A phenylalanine on one of the target's helices sits in a hydrophobic patch that extends onto the neighbouring strands. The target is a GIY-YIG nuclease family protein from Streptomyces, possibly just one domain, and the binder is a 64-residue minibinder.

Target: MLVHNCNKNQGIYVFNDLTKPGHVYVGKTNDFNVRLAKHIQLGRLADKADAICVHVCGDDTELRITEHIFKDQFQKMGIKLSSGIEGYGRNLYNARKYAVQLELPFEK

Starting binder: MFSKKEFEQILFEALVSFAGVDESDIESDDDDFLAFEYIDEDGNKIRATMYKKDDVWTLKYEEI

In silico complex, binder last:
């Protein structure tokens, strides 16, 4: 079962990184309030309201898949990410494993 | 530098691109709802839904 946990504070967040002009920060968290407060303390974000927060219903697998989907989009657009690429590569591989079979001809 | 609206649009486009592009199978209602179905590598049929309610975005993945 893919949806067991609807923790209202877990998910993926996105914001413009104020410490690196032109960079976007995409991050995963189990608690938006705790994590965004750290980014504000570090000067990356001025206000929690400046971030887009997407609550993800699910466990760590769904969080990682979603993080990769969003990071991949920014990278395809040529937008630099503040977070490293290493986590992106592993999570993209897992997301593709679970998500990409949409063109199977046996359906319909 | 992206506005919040631009971020929302980018994240919607990310999901559409990830879904693999059969637009007839993608449900969209205004700027605040997107849903689609796909079959993962293990053969599980998955419905993904992203929606905004009370200024809070939610993304669900459900086996169907």
């Amino acid at each position: 079962m893919l949806v067991h946990n609807c923790n209202k504070n877990q998910g993926i967040y996105v914001f413009n990184d104020l410490t690196k002009p032109g960079h976007v920060y995409v991050g995963k968290t189990n608690d938006f309030n705790v994590r965004l407060a750290k980014h504000i303390q570090l000067g990356r974000l001025a206000d929690k309201a400046d971030a887009i927060c997407v609550h993800v219903c699910g466990d760590d697998t769904e969080l990682r898949i979603t993080e990769h989907i969003f990071k991949d989009q920014f990278q395809k657009m040529g937008i630099k990410l503040s977070s490293g690429i290493e986590g992106y590569g592993r999570n993209l591989y897992n997301a593709r494993k679970y998500a990409v079979q949409l063109e199977l001809p046996f359906e319909k | 530098m992206f506005s919040k609206k631009e971020f929302e649009q980018i994240l919607f486009e990310a999901l559409v691109s990830f879904a693999g592009v059969d637009e007839s199978d993608i449900e969209s209602d205004d700027d605040d709802f997107l849903a689609f179905e796909y079959i993962d590598e293990d053969g599980n049929k998955i419905r993904a839904t992203m929606y905004k309610k009370d200024d809070v975005w939610t993304l669900k993945y459900e086996e169907i």

That phenylalanine is target F70. The binder lays its first helix across the patch and pairs its fourth strand with the target's backbone at H55 and C57. Mutations are always in the binder, and each variant is compared with the working design, the best so far. All structures and outcomes here are computational predictions of the interface, not measurements.

E62R+E63R reverses two charges on the fourth strand, where the glutamates only graze target M1, L2 and V3. The pair is predicted to be neutral and is not kept. The pose shifts, but neither arginine finds a steady partner, which may be why charge matters little.

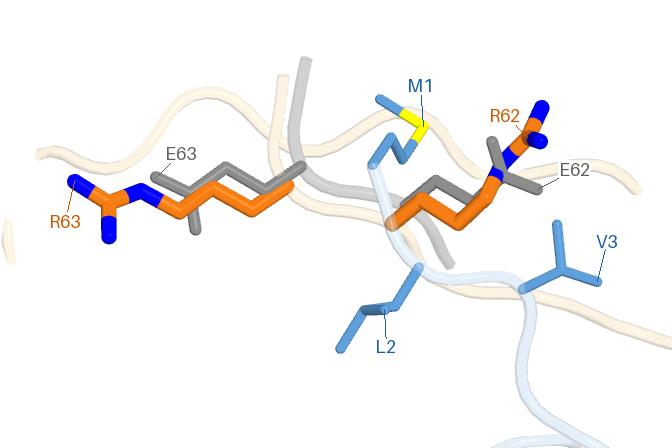
E62R+E63R near target M1, L2 and V3, with old side chains gray, new ones orange and target residues blue. The close-ups each come from a single predicted structure, whose polar contacts are dashed; only those that persist from model to model count as bonds in the text.

I39P+L59F changes a second-strand isoleucine that skims target A99, V100 and L102, and a fourth-strand leucine that rests on target T66 and pairs with H55 and C57. Predicted affinity falls. F59 keeps those contacts, while P39 meets target V100 and E103 in a shifted pose. Proline may strain the strand, but the mutations cannot be separated.

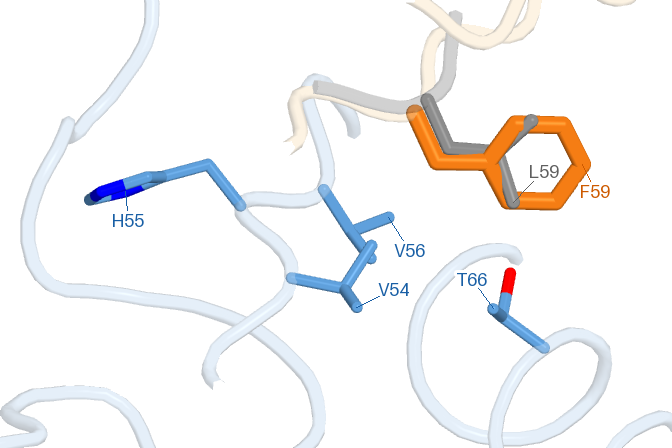
L59F with target V54, H55, V56 and T66.

F18Y adds a hydroxyl to a helix ring lying against target I69, A95 and A99. It ranks worse. Y18 keeps I69 and trades the alanines for Q73, and the pose moves so that binder A14 and L15 lose target I69. The hydroxyl seems poorly accommodated in this setting.

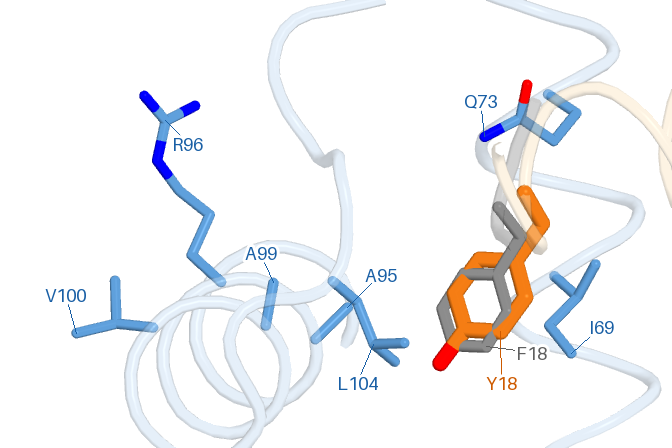
F18Y with target I69, Q73, A95 and A99.

In F2Y+E13Q+Y61W, the old loop phenylalanine touches target V24 and I79 and bonds through its backbone to N16. The helix glutamate brushes target Q73, and the strand tyrosine contacts target E62 and hydrogen-bonds to T66. This variant outperforms in silico and becomes the working design. Y2 retains the old contacts, Q13 reaches target M77, and W61 adds target I69 while still bonding to T66. The pose shifts too, bringing binder F18 against target Q73. Extra nonpolar coverage plausibly helps, though no single mutation can be credited.

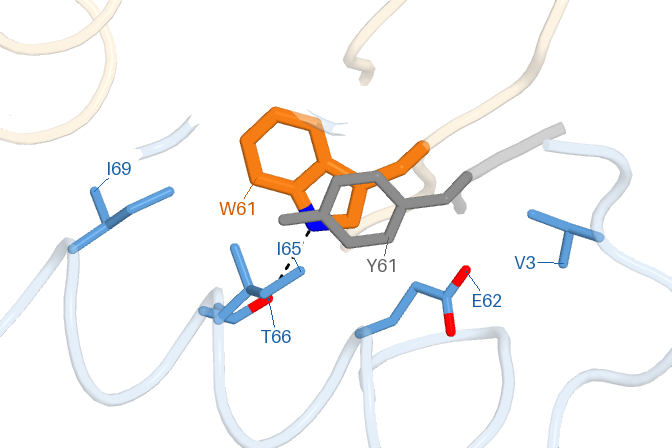
Y61W with target E62, I65, T66 and I69.

Q13V+F18V+W61V puts valine in place of the residues covering target M77, I69 and Q73, and the E62/T66 area. Predicted affinity falls sharply. V13 and V18 keep their partners, but V61 merely grazes target L2, with the T66 bond gone. Removing two large rings probably leaves the target helix poorly covered.

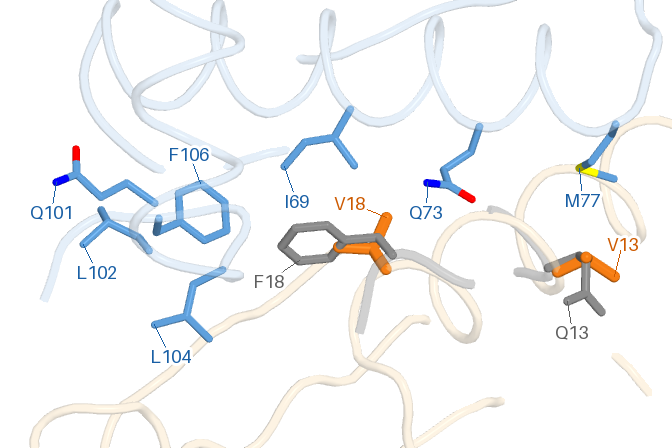
F18V and Q13V with target I69, Q73 and M77.

F7L+F18R+L59P replaces the helix ring spanning target V14, F15, N16, V24 and I52, the ring on I69 and Q73, and the strand leucine now touching F70. The set is predicted to be strongly deleterious. In a shifted pose, L7 retains only F15 and V24, and R18 lies along target I69, L102 and L104. P59 loses the pairing with target H55 and C57, and binder W61 loses its T66 bond. Proline has no backbone NH to donate, making it a natural suspect among the three.

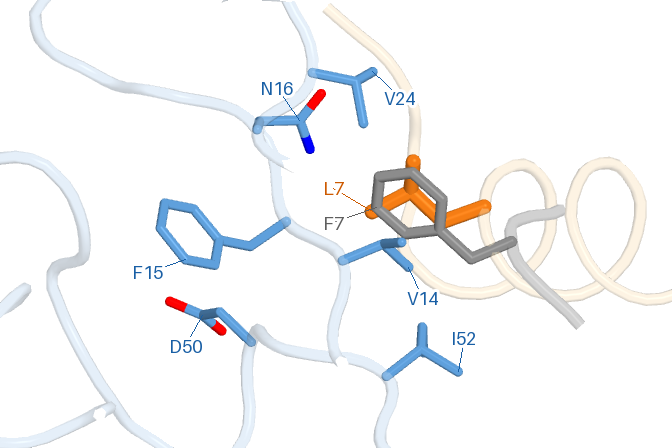
F7L with target V14, F15, N16, V24 and I52.

Y2F+L11I removes the hydroxyl from the ring on target V24 and I79, and alters a helix leucine nestled among target V14, I52, F70 and F74. Predicted affinity holds steady, so the working design stays. F2 makes the same contacts and I11 gives up only V14, suggesting that a similarly sized hydrophobe suffices.

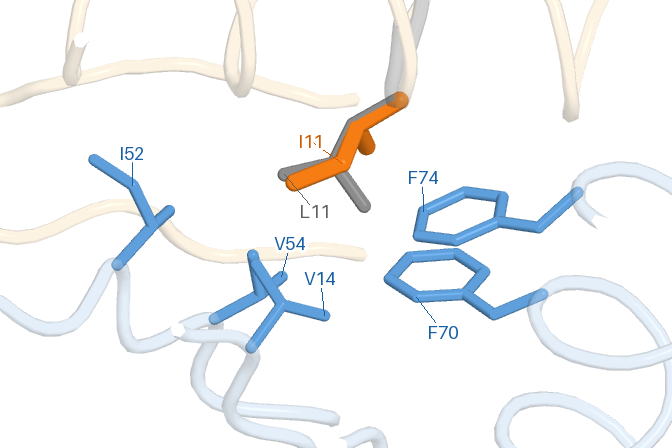
L11I with target V14, I52, F70 and F74.

F7I alone swaps out the ring that spans target V14, F15, N16, V24 and I52. It ranks about the same and is set aside. I7 touches just V14 and I52, while binder E8 picks up target I52. Despite its many neighbours, the ring appears dispensable.

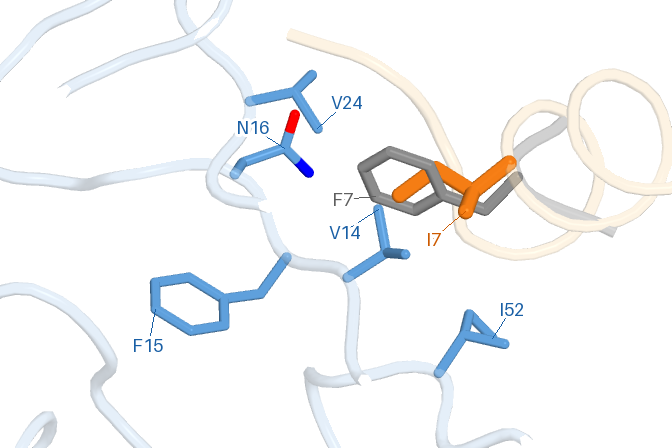
F7I with target V14, F15, N16, V24 and I52.

Y2N+I10M changes the loop ring on target V24 and I79 and a helix isoleucine on target F74 and I79. The predicted effect is neutral, and neither is retained. N2 loses the ring's packing but adds a hydrogen bond to target N16, and M10 extends to target M77. Gains and losses may cancel.

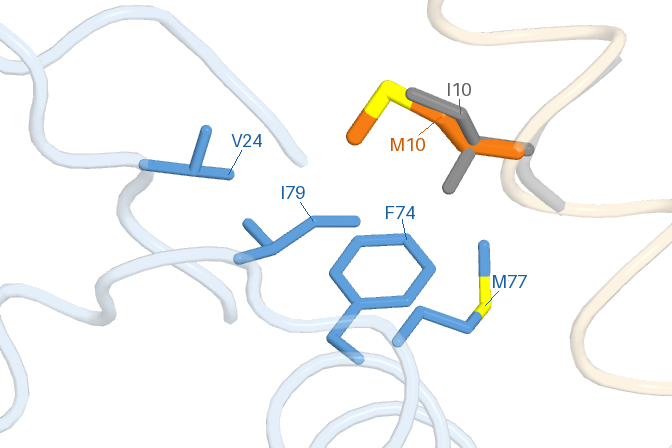
I10M with target V24, F74, M77 and I79.

F18I+K60F+E62K alters the ring on target I69 and Q73, a strand lysine against target C57, and a glutamate with no steady partner. It ranks far worse. I18 holds only I69, F60 adds target H4, and K62 stays unengaged. Binder Q13 and A14 also lose target M77 and F74, respectively. Losing the ring at 18 may unsettle the helix contacts, though it is not tested alone.

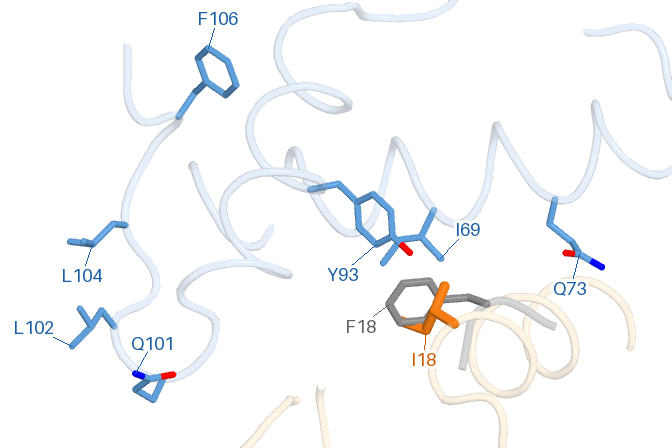
F18I with target I69 and Q73.

W61F+E63K replaces the tryptophan that contacts target E62 and I69 and bonds to T66, plus a glutamate now bonded to the backbone of target M1. This is predicted to diminish binding. F61 hardly reaches T66, and K63 has no steady contact. Phenylalanine lacks the side-chain donor that tyrosine and tryptophan share, a likely cost alongside the lost M1 bond.

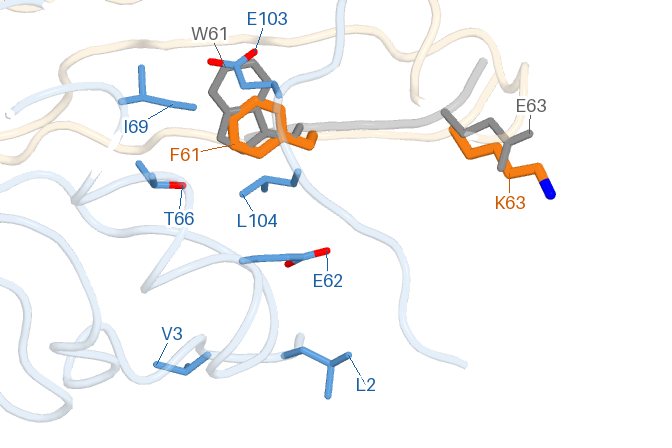
W61F+E63K with target L2, V3, E62, T66 and I69.

L11T puts a small polar residue where leucine meets target V14, I52, F70 and F74. It underperforms in silico. T11 keeps the two phenylalanines but loses both V14 and I52. Since isoleucine is tolerated, threonine is probably too small or too polar for this pocket.

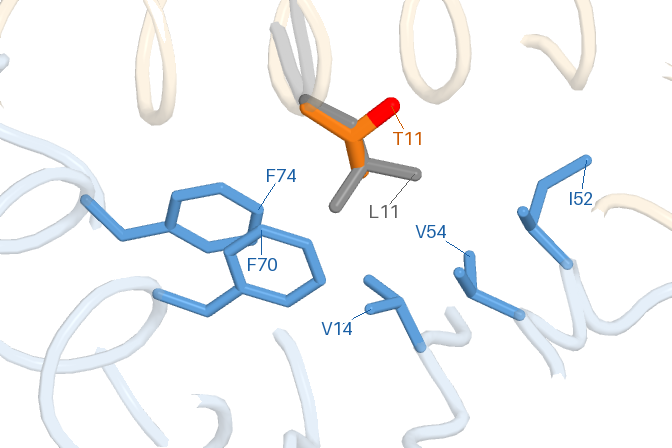
L11T with target V14, I52, F70 and F74.

E41D shortens a loop side chain that just brushes target Q101. The ranking is essentially unchanged, as is the working design. D41 grazes target V100 instead, consistent with a peripheral position.

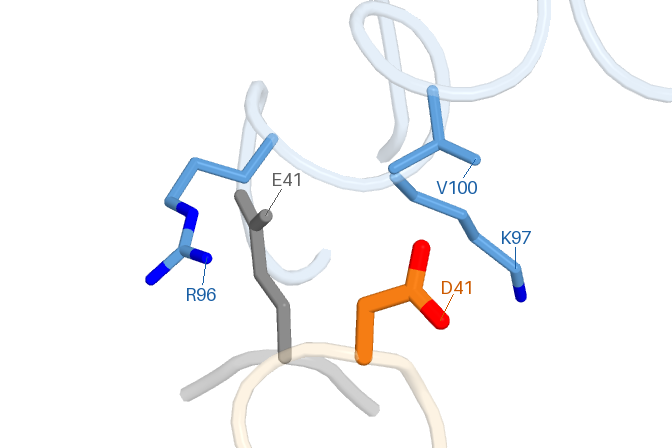
E41D near target R96, K97 and V100, with the old binder laid onto the new pose.

F18Y comes up again, now in a background where the phenylalanine rests on target I69 and Q73. Predicted affinity rises, and the mutation is carried forward. Y18 has the same partners, so the contacts do not explain the gain. Perhaps the ring, already beside polar Q73, can now take a hydroxyl without the rearrangement seen in the starting design.

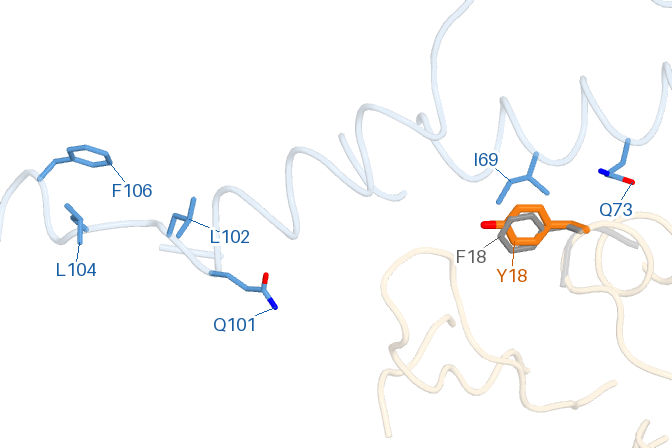
F18Y with target I69, Q73 and nearby L102 and L104.

L11M+S17D changes the leucine among target V14, I52, F70 and F74, and a helix serine that skims target Q73. The pair is predicted to boost binding and joins the working design. M11 exchanges I52 for V54, binder E8 takes up target I52, and D17 only brushes target Q73 and M77. Methionine's flexible reach could fill the pocket better, but a contribution from aspartate cannot be excluded.

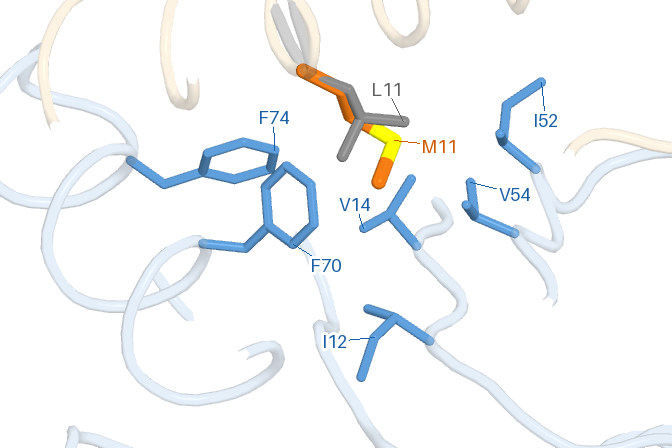
L11M with target V14, I52, V54, F70 and F74.

F7M+A14G+A35R replaces the ring over target V14, F15, N16, V24 and I52, a helix alanine against target F70, Q73 and F74, and a second-strand alanine with no steady contact. The variant ranks worse and is dropped. The pose shifts, M7 swaps V14 for F74, G14 barely reaches target I69 and Q73, and R35 finds no partner. Glycine removes a snug methyl group and tends to weaken helices, so it may be responsible.

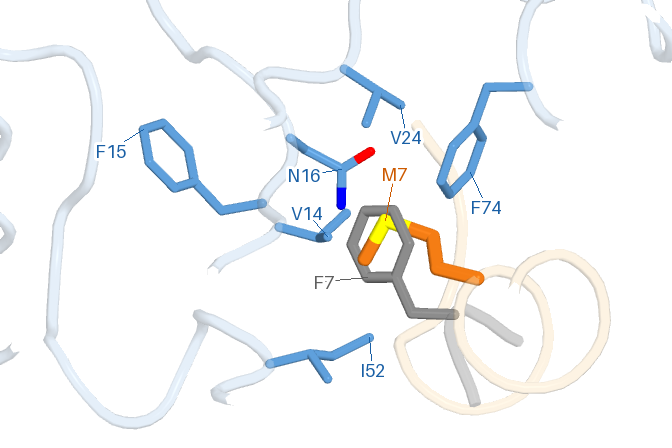
F7M with target V14, F15, N16, V24, I52 and F74.

The best design overall is therefore F2Y+L11M+E13Q+S17D+F18Y+Y61W, which ranks far better than the start and has a confidently predicted interface.

Final binder: MYSKKEFEQIMFQALVDYAGVDESDIESDDDDFLAFEYIDEDGNKIRATMYKKDDVWTLKWEEI

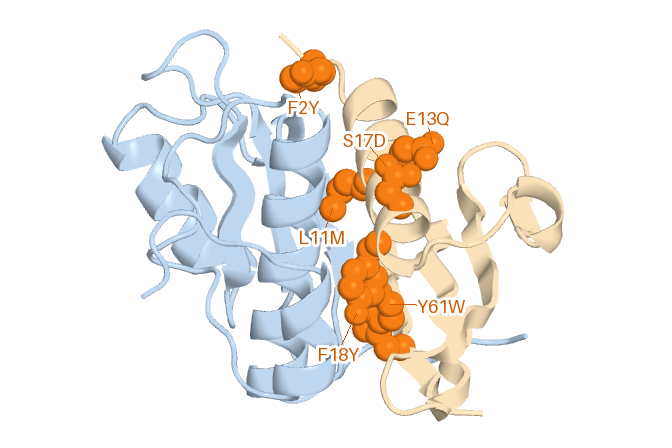
The final complex, with the target pale blue, the binder pale orange and side chains that differ from the start as orange spheres.

The predictions favor a binder helix that covers the target's hydrophobic patch around F70 and F74. Binder position 11 wants a sizeable nonpolar side chain, with methionine in the best design and leucine or isoleucine also workable. Position 7 accepts phenylalanine or isoleucine against target V14 and I52, position 10 carries a hydrophobe against F74, and alanine fits at 14. At 18, an aromatic ring over target I69 and Q73 is favored, with the choice of tyrosine or phenylalanine depending on the background.

On the strand side, the models favor backbone pairing from binder 57 and 59 to target H55, and a large ring at 61 that can hydrogen-bond to target T66. Binder positions 2 and 41 look permissive. Avoid threonine at 11 and, on the weaker evidence of combined mutations, glycine at 14, nonaromatic residues at 18, valine or phenylalanine at 61, and proline in the strands.